The target is a DUF4469 domain-containing protein from an Anaerolineales bacterium, or possibly one domain of it. Its sequence is: MPIYYALFENNLTSDPDDYMAMVQPIGAADLDAIIERMIQQGSTVTKADTVSVLEDYFTTIENMLLEGMNVNTPMANFGTSIKGVFNGRTDSFNASRHQISATISPGTRLRNAIAQRAQPSKQEASKPTPNPLEYIDISSGTRNGILTPGSMGQIVGHRLKFKADDSNQGIFFIAANGTETRVTVIGRNMPADLMFMVPTGLNTGNYILEVRAAFASEDIRKGTLAAKLTVS

The site spans several strands and adjoining loops. The binder is a 114-residue nanobody, which starts as: QVQLVESGGGLVQAGGSLRLSCAASGSISSALPMGWYRQAPGKQRELVAAIFDNGTPYYADSVKGRFTLSRDNAKNTVYLQMNSLKPEDTAVYYCNVYLDKPYWGQGTQVTVSS

Structure prediction before any mutation:
């Protein structure tokens, strides 16, 4: 039952050998997931009763905090704070300039559970890649379906920007037989948005759309659109 | 809602010139990419010329050197200057812009007689 982490350079120091760990969650759970697991562990309390008790618990914490108390439990310590600048000691709380906020810190039971039983496991940091999310055939407005040779196309996504003067980078259409055709006429070349002319020489068939770009001037990385595109 | 109106078509002899206009109305940005397409009888609609939002033009090989595309952003109008016209340039010419969906004009007929 490991807690996965990856190492990243520490931007808060000038030391090039100084790294920070970031926890890599395998997922996220909500209240419903907690309740379901409680029931699966052989509880004799119904789901409805469990929900009712938890709602009473939430409401009671809220009311005690609003009455001006701190609330300390084995899992969490609840409190309040005030944010905003006060101009001199004669100033008073003003809702346009100040805000009351909730605060939370780990309780003793939670801290001890993590400190005593956590099993860290290292992962490689994920490398950035181009991420084409959507292709738009401009003349038809069709998304993720039609590829029209000799017409305008648009790609929407992340990390799409490439160096057009490098023939190893750009937008590639890959035919079923593996033949690659690189786009040569680029209108828009932005990290989230590419606009270009679809090559005229594409034969009828299905194509993989692939974006190739270099990051930090290192190696070229590739990202493909999940949908295949069809020339009719 | 956008409306596109083409004008400037007509009958011309081979070697002549025509200038097409595409005026856009409605709430559009002058930075939108626009294109000129044509469709001859019995043929598929083909892109003739395009202008990207950064002002970069594109021309199909069949018209390169003879057609010139320009944009007047103040008037939301794109022009297609067609020189040295040939009978094979005979078609209905349409302009297009893409916003949330493609918008097309009604088309303007260009006829080049030999």
């Amino acid at each position: 039952m490991p807690i996965y982490y990856a190492l990243f350079e520490n931007n808060l120091t000038s030391d090039p050998d100084d790294y920070m760990a970031m926890v890599q969650p395998i997922g996220a759970a909500d209240l419903d997931a907690i309740i379901e697991r409680m029931i699966q562990q052989g509880s004799t309390v119904t789901k409805a009763d469990t929900v009712s008790v938890l709602e009473d618990y939430f409401t009671t914490i809220e009311n005690m905090l609003l009455e001006g108390m701190n609330v300390n439990t084995p899992m969490a310590n609840f409190g309040t704070s005030i944010k905003g600048v006060f101009n001199g000691r004669t100033d008073s709380f003003n809702a346009s300039r100040h805000q009351i906020s909730a605060t939370i810190s780990p309780g003793t039971r939670l801290r001890n559970a993590i400190a005593q039983r956590a099993q860290p496991s290292k992962q490689e940091a994920s490398k950035p890649t181009p991420n084409p999310l959507e292709y738009i055939d401009i003349s038809s407005g069709t998304r993720n379906g039609i590829l029209t040779p000799g017409s305008m196309g648009q790609i929407v996504g992340h990390r799409l920007k490439f160096k057009a003067d490098d023939s190893n980078q750009g937008i590639f259409f890959i035919a079923a037989n593996g033949t690659e055709t690189r786009v040569t006429v680029i209108g828009r070349n932005m990290p989230a948005d590419l606009m270009f002319m679809v090559p005229t020489g594409l034969n009828t068939g299905n194509y993989i759309l692939e974006v190739r770009a270099a990051f930090a001037s290192e190696d070229i990385r590739k990202g493909t659109l999940a949908a295949k595109l069809t020339v009719s | 809602q956008v409306q596109l109106v083409e004008s400037g078509g007509g009958l011309v002899q081979a070697g002549g010139s025509l200038r097409l206009s595409c005026a856009a109305s409605g709430s559009i940005s002058s930075a939108l990419p626009m294109g000129w397409y044509r469709q001859a009888p019995g043929k598929q609609r083909e892109l003739v010329a395009a202008i990207f939002d950064n002002g970069t033009p594109y021309y199909a090989d069949s018209v390169k050197g003879r057609f010139t595309l320009s944009r007047d952003n103040a008037k939301n109008t794109v022009y297609l200057q067609m020189n040295s016209l040939k009978p094979e340039d005979t078609a209905v010419y349409y302009c297009n812009v893409y916003l949330d969906k493609p918008y097309w004009g009604q088309g303007t007929q260009v006829t080049v007689s030999s």

Every structure and binding outcome here is computed, and none is measured. Numbering runs sequentially along each chain rather than by an antibody scheme.

The target presents a hydrophobic patch of M152, V185, M195 and M197, with R188 nearby, and a stretch running from I136 and I138 to R143. Each step applies one or more swaps to the parent sequence, the best design so far.

The first step combines P33L, I51K and N96R. In the binder's CDR1, P33 rests on target M152 and M195, while I51 and N96 only graze the site. The swaps make for a far worse predicted binder. No reliable pose emerges, so the contacts cannot show which is responsible.

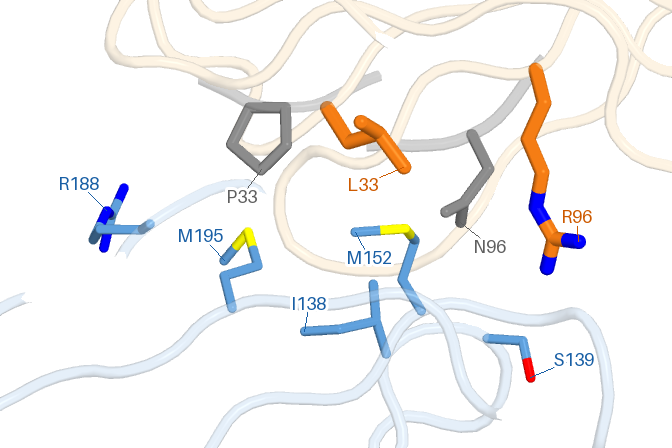
P33L and N96R near target I138, M152 and M195, with old side chains gray, new ones orange and target residues blue. Here and below, any dashes link polar atoms that lie close in one sampled model; the text goes by what most predictions agree on, which may be fewer bonds.

The next step makes P33I, F52V and D53Q. In CDR2, F52 lies across target M152, G187 and M195 through M197, and D53 forms a salt bridge with target R188. With these in place, the binder is predicted to underperform the parent sequence badly. Its placement is uncertain; valine may cover too little of the patch, though the charge pair is also removed.

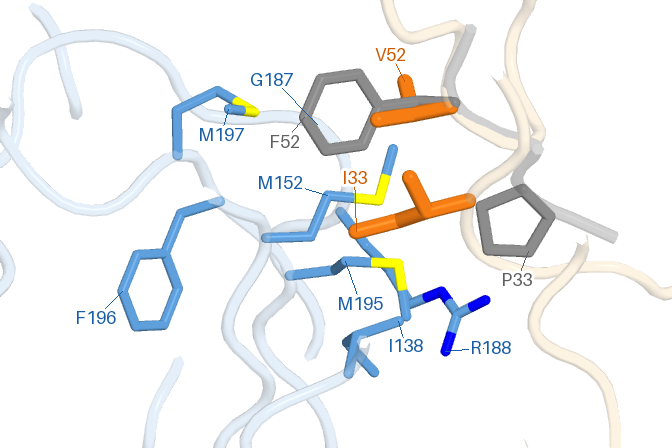
F52V and P33I, overlaid on the earlier pose, near target M152, G187 and M195.

Y98K alone replaces a CDR3 tyrosine that lies against target I136 and I138 and hydrogen-bonds to R143. Computationally, this binder compares very unfavorably with the parent sequence and has no dependable pose. Lysine probably serves the isoleucines poorly, and it would bring positive charge toward R143.

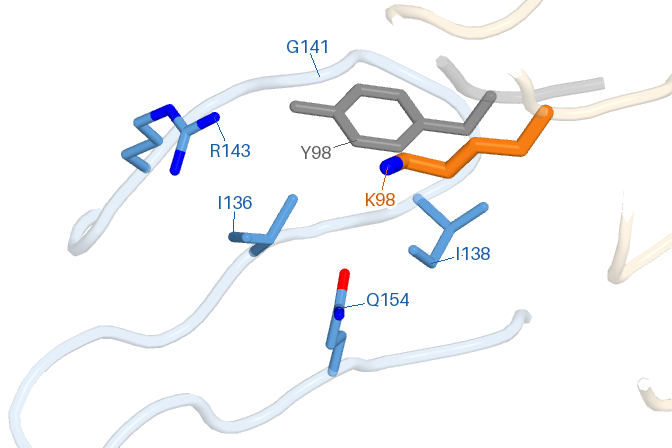
Y98K beside target I136, I138 and R143.

P33W, I51R, Y58K and Y98Q come together, revisiting earlier positions and adding binder Y58, which touches target V185 and M197. If they go ahead, the parent sequence is expected to remain much the better binder. No convincing complex forms. Losing both tyrosine rings may matter, as may crowding at position 33.

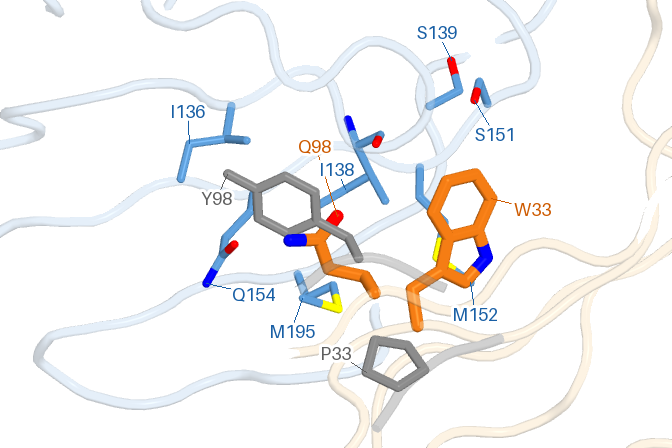
Y98Q and P33W, overlaid on the earlier pose, near target I136, I138, M152 and M195.

D53K reverses the charge of the binder residue paired with target R188. The predicted effect on affinity is severely detrimental. The pose is unresolved, plausibly because attraction to the arginine becomes repulsion.

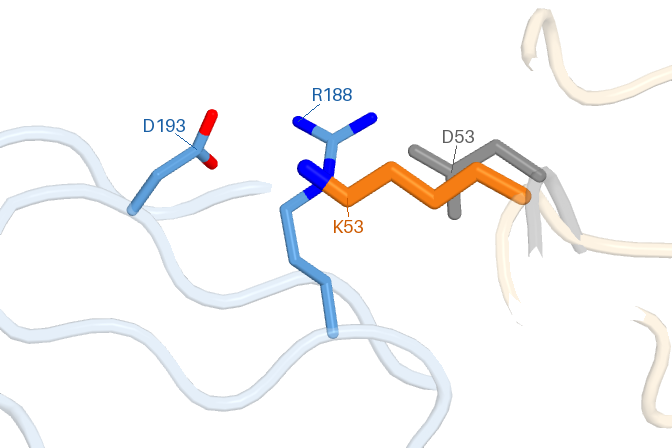
D53K, overlaid on the earlier pose, near target R188 and D193.

I51R, F52L, Y58N and Y98E replace a peripheral isoleucine and the binder rings that meet the target's methionines and isoleucines. Modelled binding is far weaker than for the parent sequence, still the starting design. No trustworthy pose remains, and lost aromatic packing is a likely but unisolated cause.

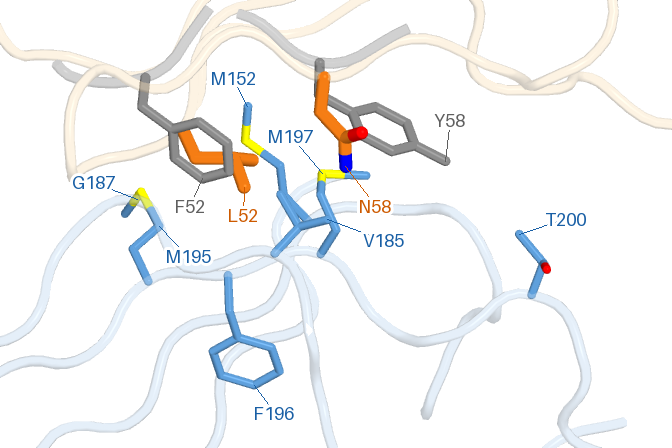
F52L and Y58N, overlaid on the earlier pose, near target M152, V185 and M197.

The following step makes L32N, T56V, Y58I and Y98F. Binder L32 and T56 have no lasting target contact, whereas Y58 meets V185 and M197, and Y98 meets I136, I138 and R143. The set makes for a better predicted binder and becomes the parent sequence.

I58 keeps target V185, and F98 keeps both isoleucines without bonding to R143, suggesting that the tyrosine hydroxyl is dispensable. The backbones of binder A31 and L47 gain hydrogen bonds to target R188 and the G150 backbone, respectively. Meanwhile binder F52 leaves target F196 and M197, and binder N54 loses its bond to G187. No single swap can take the credit.

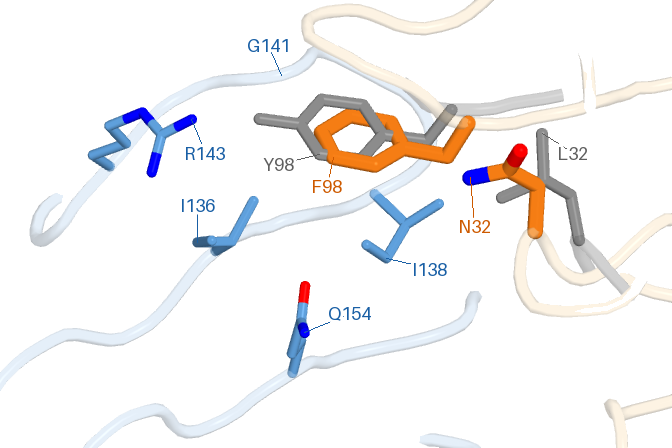
Y98F and L32N, with target I136, I138 and R143.

P33S, F52W, F98I and P102N alter the binder's contacts with the methionine patch and the isoleucines, along with a CDR3 proline lying on target S139 through G141. This binder is predicted to underperform the parent sequence. W52 spreads onto target V185, I186 and F196, but I98 gives up I136, N102 shifts to I138, and the new backbone bonds from A31 and L47 vanish. Broader coverage at one position apparently fails to offset losses elsewhere.

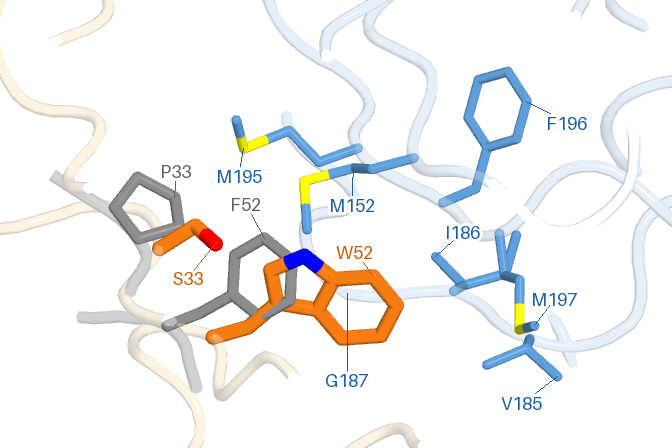
F52W and P33S among target M152, V185, M195 and F196.

D53Q now appears alone, putting a neutral amide in place of the carboxylate paired with target R188. In the computation it compares very unfavorably with the parent sequence, leaving no credible pose. Together with D53K, this suggests that avoiding repulsion is insufficient: aspartate's negative charge, and perhaps its short reach, matters.

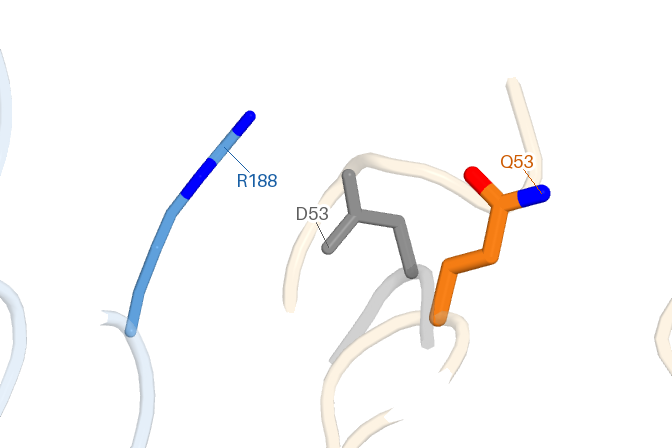
D53Q beside target R188.

F52H, D53W, F98L and P102L change the binder's partners for the methionine patch, R188, the isoleucines and the S139 loop, respectively. Should they go ahead, the parent sequence is expected to bind far better. The variant cannot be placed reliably. Removing D53 could suffice, given the single swaps there, so little is learned about the others.

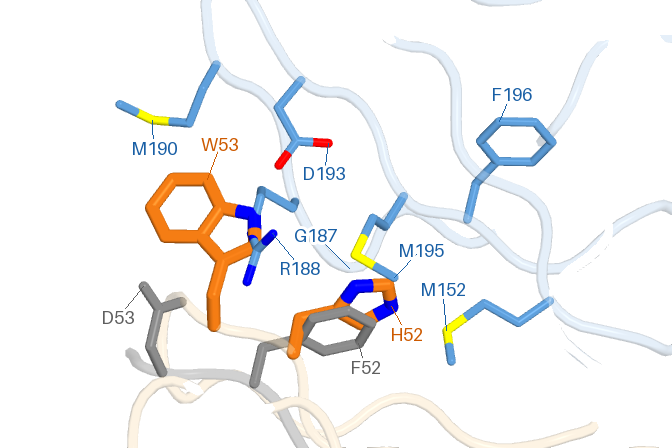
F52H and D53W, overlaid on the earlier pose, near target M152, R188 and M195.

Next come F52L, I58K, Y59P and F98Y. Binder F52 and I58 cover the hydrophobic patch, Y59 skims its edge, and F98 sits on the target isoleucines. The expected effect on affinity is strongly detrimental, and no pose is well supported. Tyrosine at 98 is tolerated in the starting design, so suspicion falls on the lost ring at 52, charge beside target V185, or proline distorting the backbone.

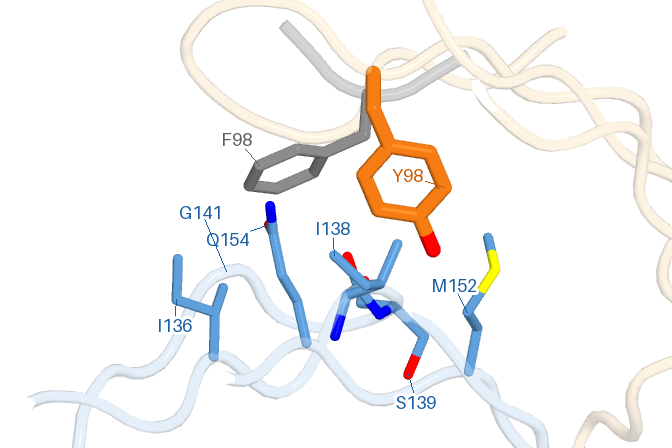
F98Y, overlaid on the earlier pose, near target I136 and I138.

D100L replaces a CDR3 aspartate that only brushes target R143. Predicted binding is weaker than for the parent sequence. Yet the L100 backbone bonds to R143, and binder Y37 gains a hydrogen bond to the target M152 backbone. These contacts do not explain the decline.

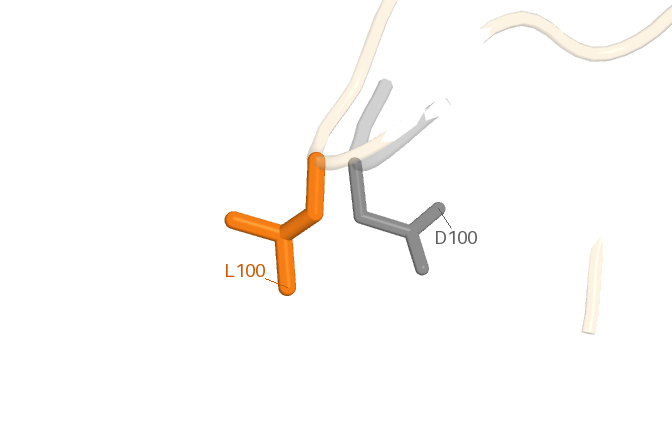
D100L, with no target residue close enough to be drawn.

Another step joins A31H, P57A and D100G. Binder A31 bonds through its backbone to target R188, P57 has no persistent contact, and D100 lies at the margin of R143. The trio makes for a better predicted binder and is carried forward. H31 keeps the backbone bond, A57 stays out of steady contact, and the G100 backbone bonds to R143. Since leucine makes that bond too, it is unlikely to explain the gain alone. Glycine's flexibility may help, but its share is not isolated.

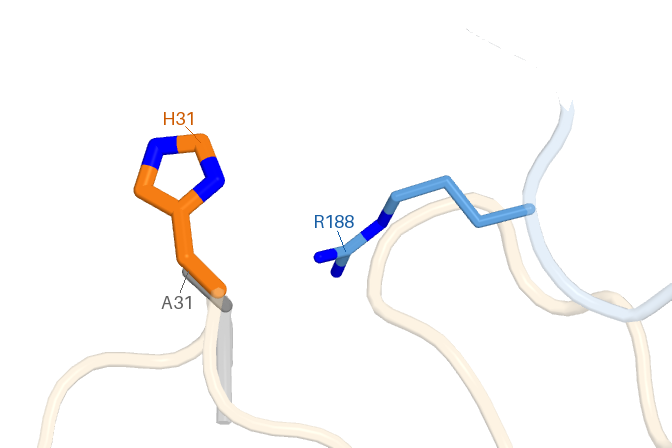
A31H beside target R188.

A50Y enlarges a CDR2 alanine that scarcely reaches target M152. With it in place, the binder is predicted to outperform the parent sequence, which it replaces. Y50 now presses against M152, probably filling spare room with a ring well suited to methionine's polarizable sulfur. Binder Y37 gains hydrogen bonds to target S151 and the M152 backbone, and binder P33 reaches R188, although L47 loses its bond to target G150 and F98 its contact with G141.

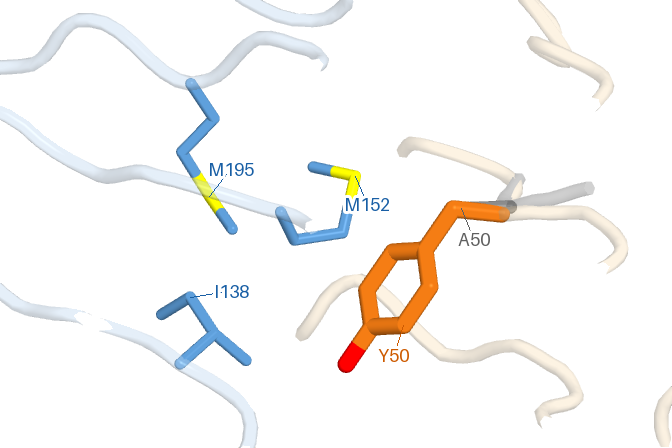
A50Y near target I138, M152 and M195.

Y50R, N96H, F98A and G100D alter the binder rings on target M152 and the isoleucines, an asparagine grazing I138, and the glycine bonded to R143. Computationally, the variant compares very unfavorably with the parent sequence. It has no reliable pose, perhaps because both rings are removed at once.

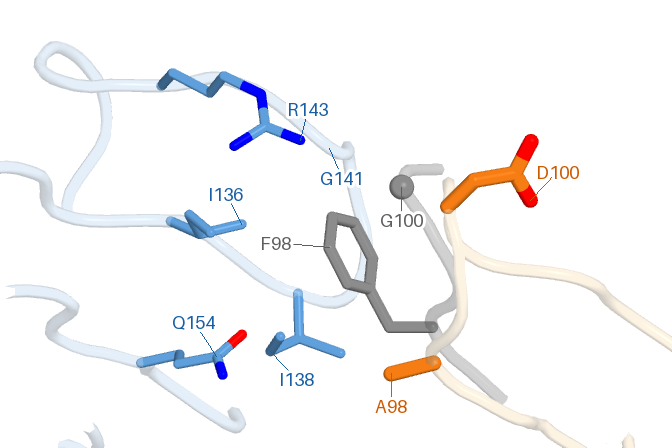
F98A and G100D, overlaid on the earlier pose, near target I136, I138 and R143.

The best design overall carries A31H, L32N, A50Y, T56V, P57A, Y58I, Y98F and D100G. It has a confidently modelled interface and is predicted to bind far better than the start. Its sequence is: QVQLVESGGGLVQAGGSLRLSCAASGSISSHNPMGWYRQAPGKQRELVAYIFDNGVAIYADSVKGRFTLSRDNAKNTVYLQMNSLKPEDTAVYYCNVFLGKPYWGQGTQVTVSS

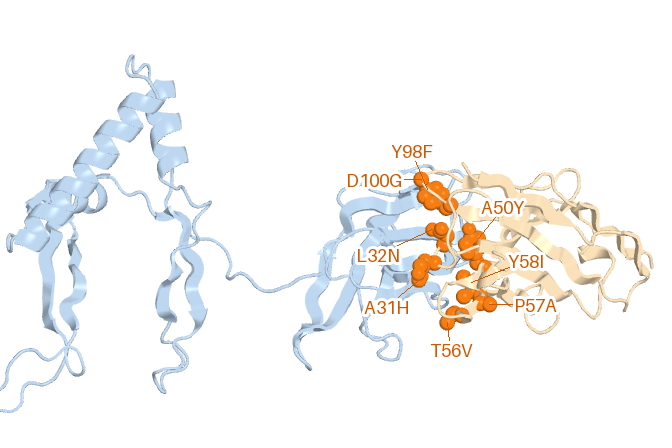
The final complex, with the target pale blue, the binder pale orange and side chains that differ from the start as orange spheres.

Against this target, the predictions favor aspartate at binder position 53 to pair with R188, and aromatic rings on the hydrophobic surfaces: tyrosine at 50 on M152, phenylalanine at 52 on M152 and M195, and phenylalanine at 98 on I136 and I138. Single swaps support the importance of 50, 53 and 98, whereas the case for F52, a hydrophobic residue at 58 and glycine at 100 rests on combined swaps. Binder P33 and P102 and the framework residues Y37, L47 and W104 complete the interface. The predictions disfavor neutralizing or reversing the charge at 53, lysine at 98, leucine at 100, and combinations that trade the contacting rings for small or charged side chains.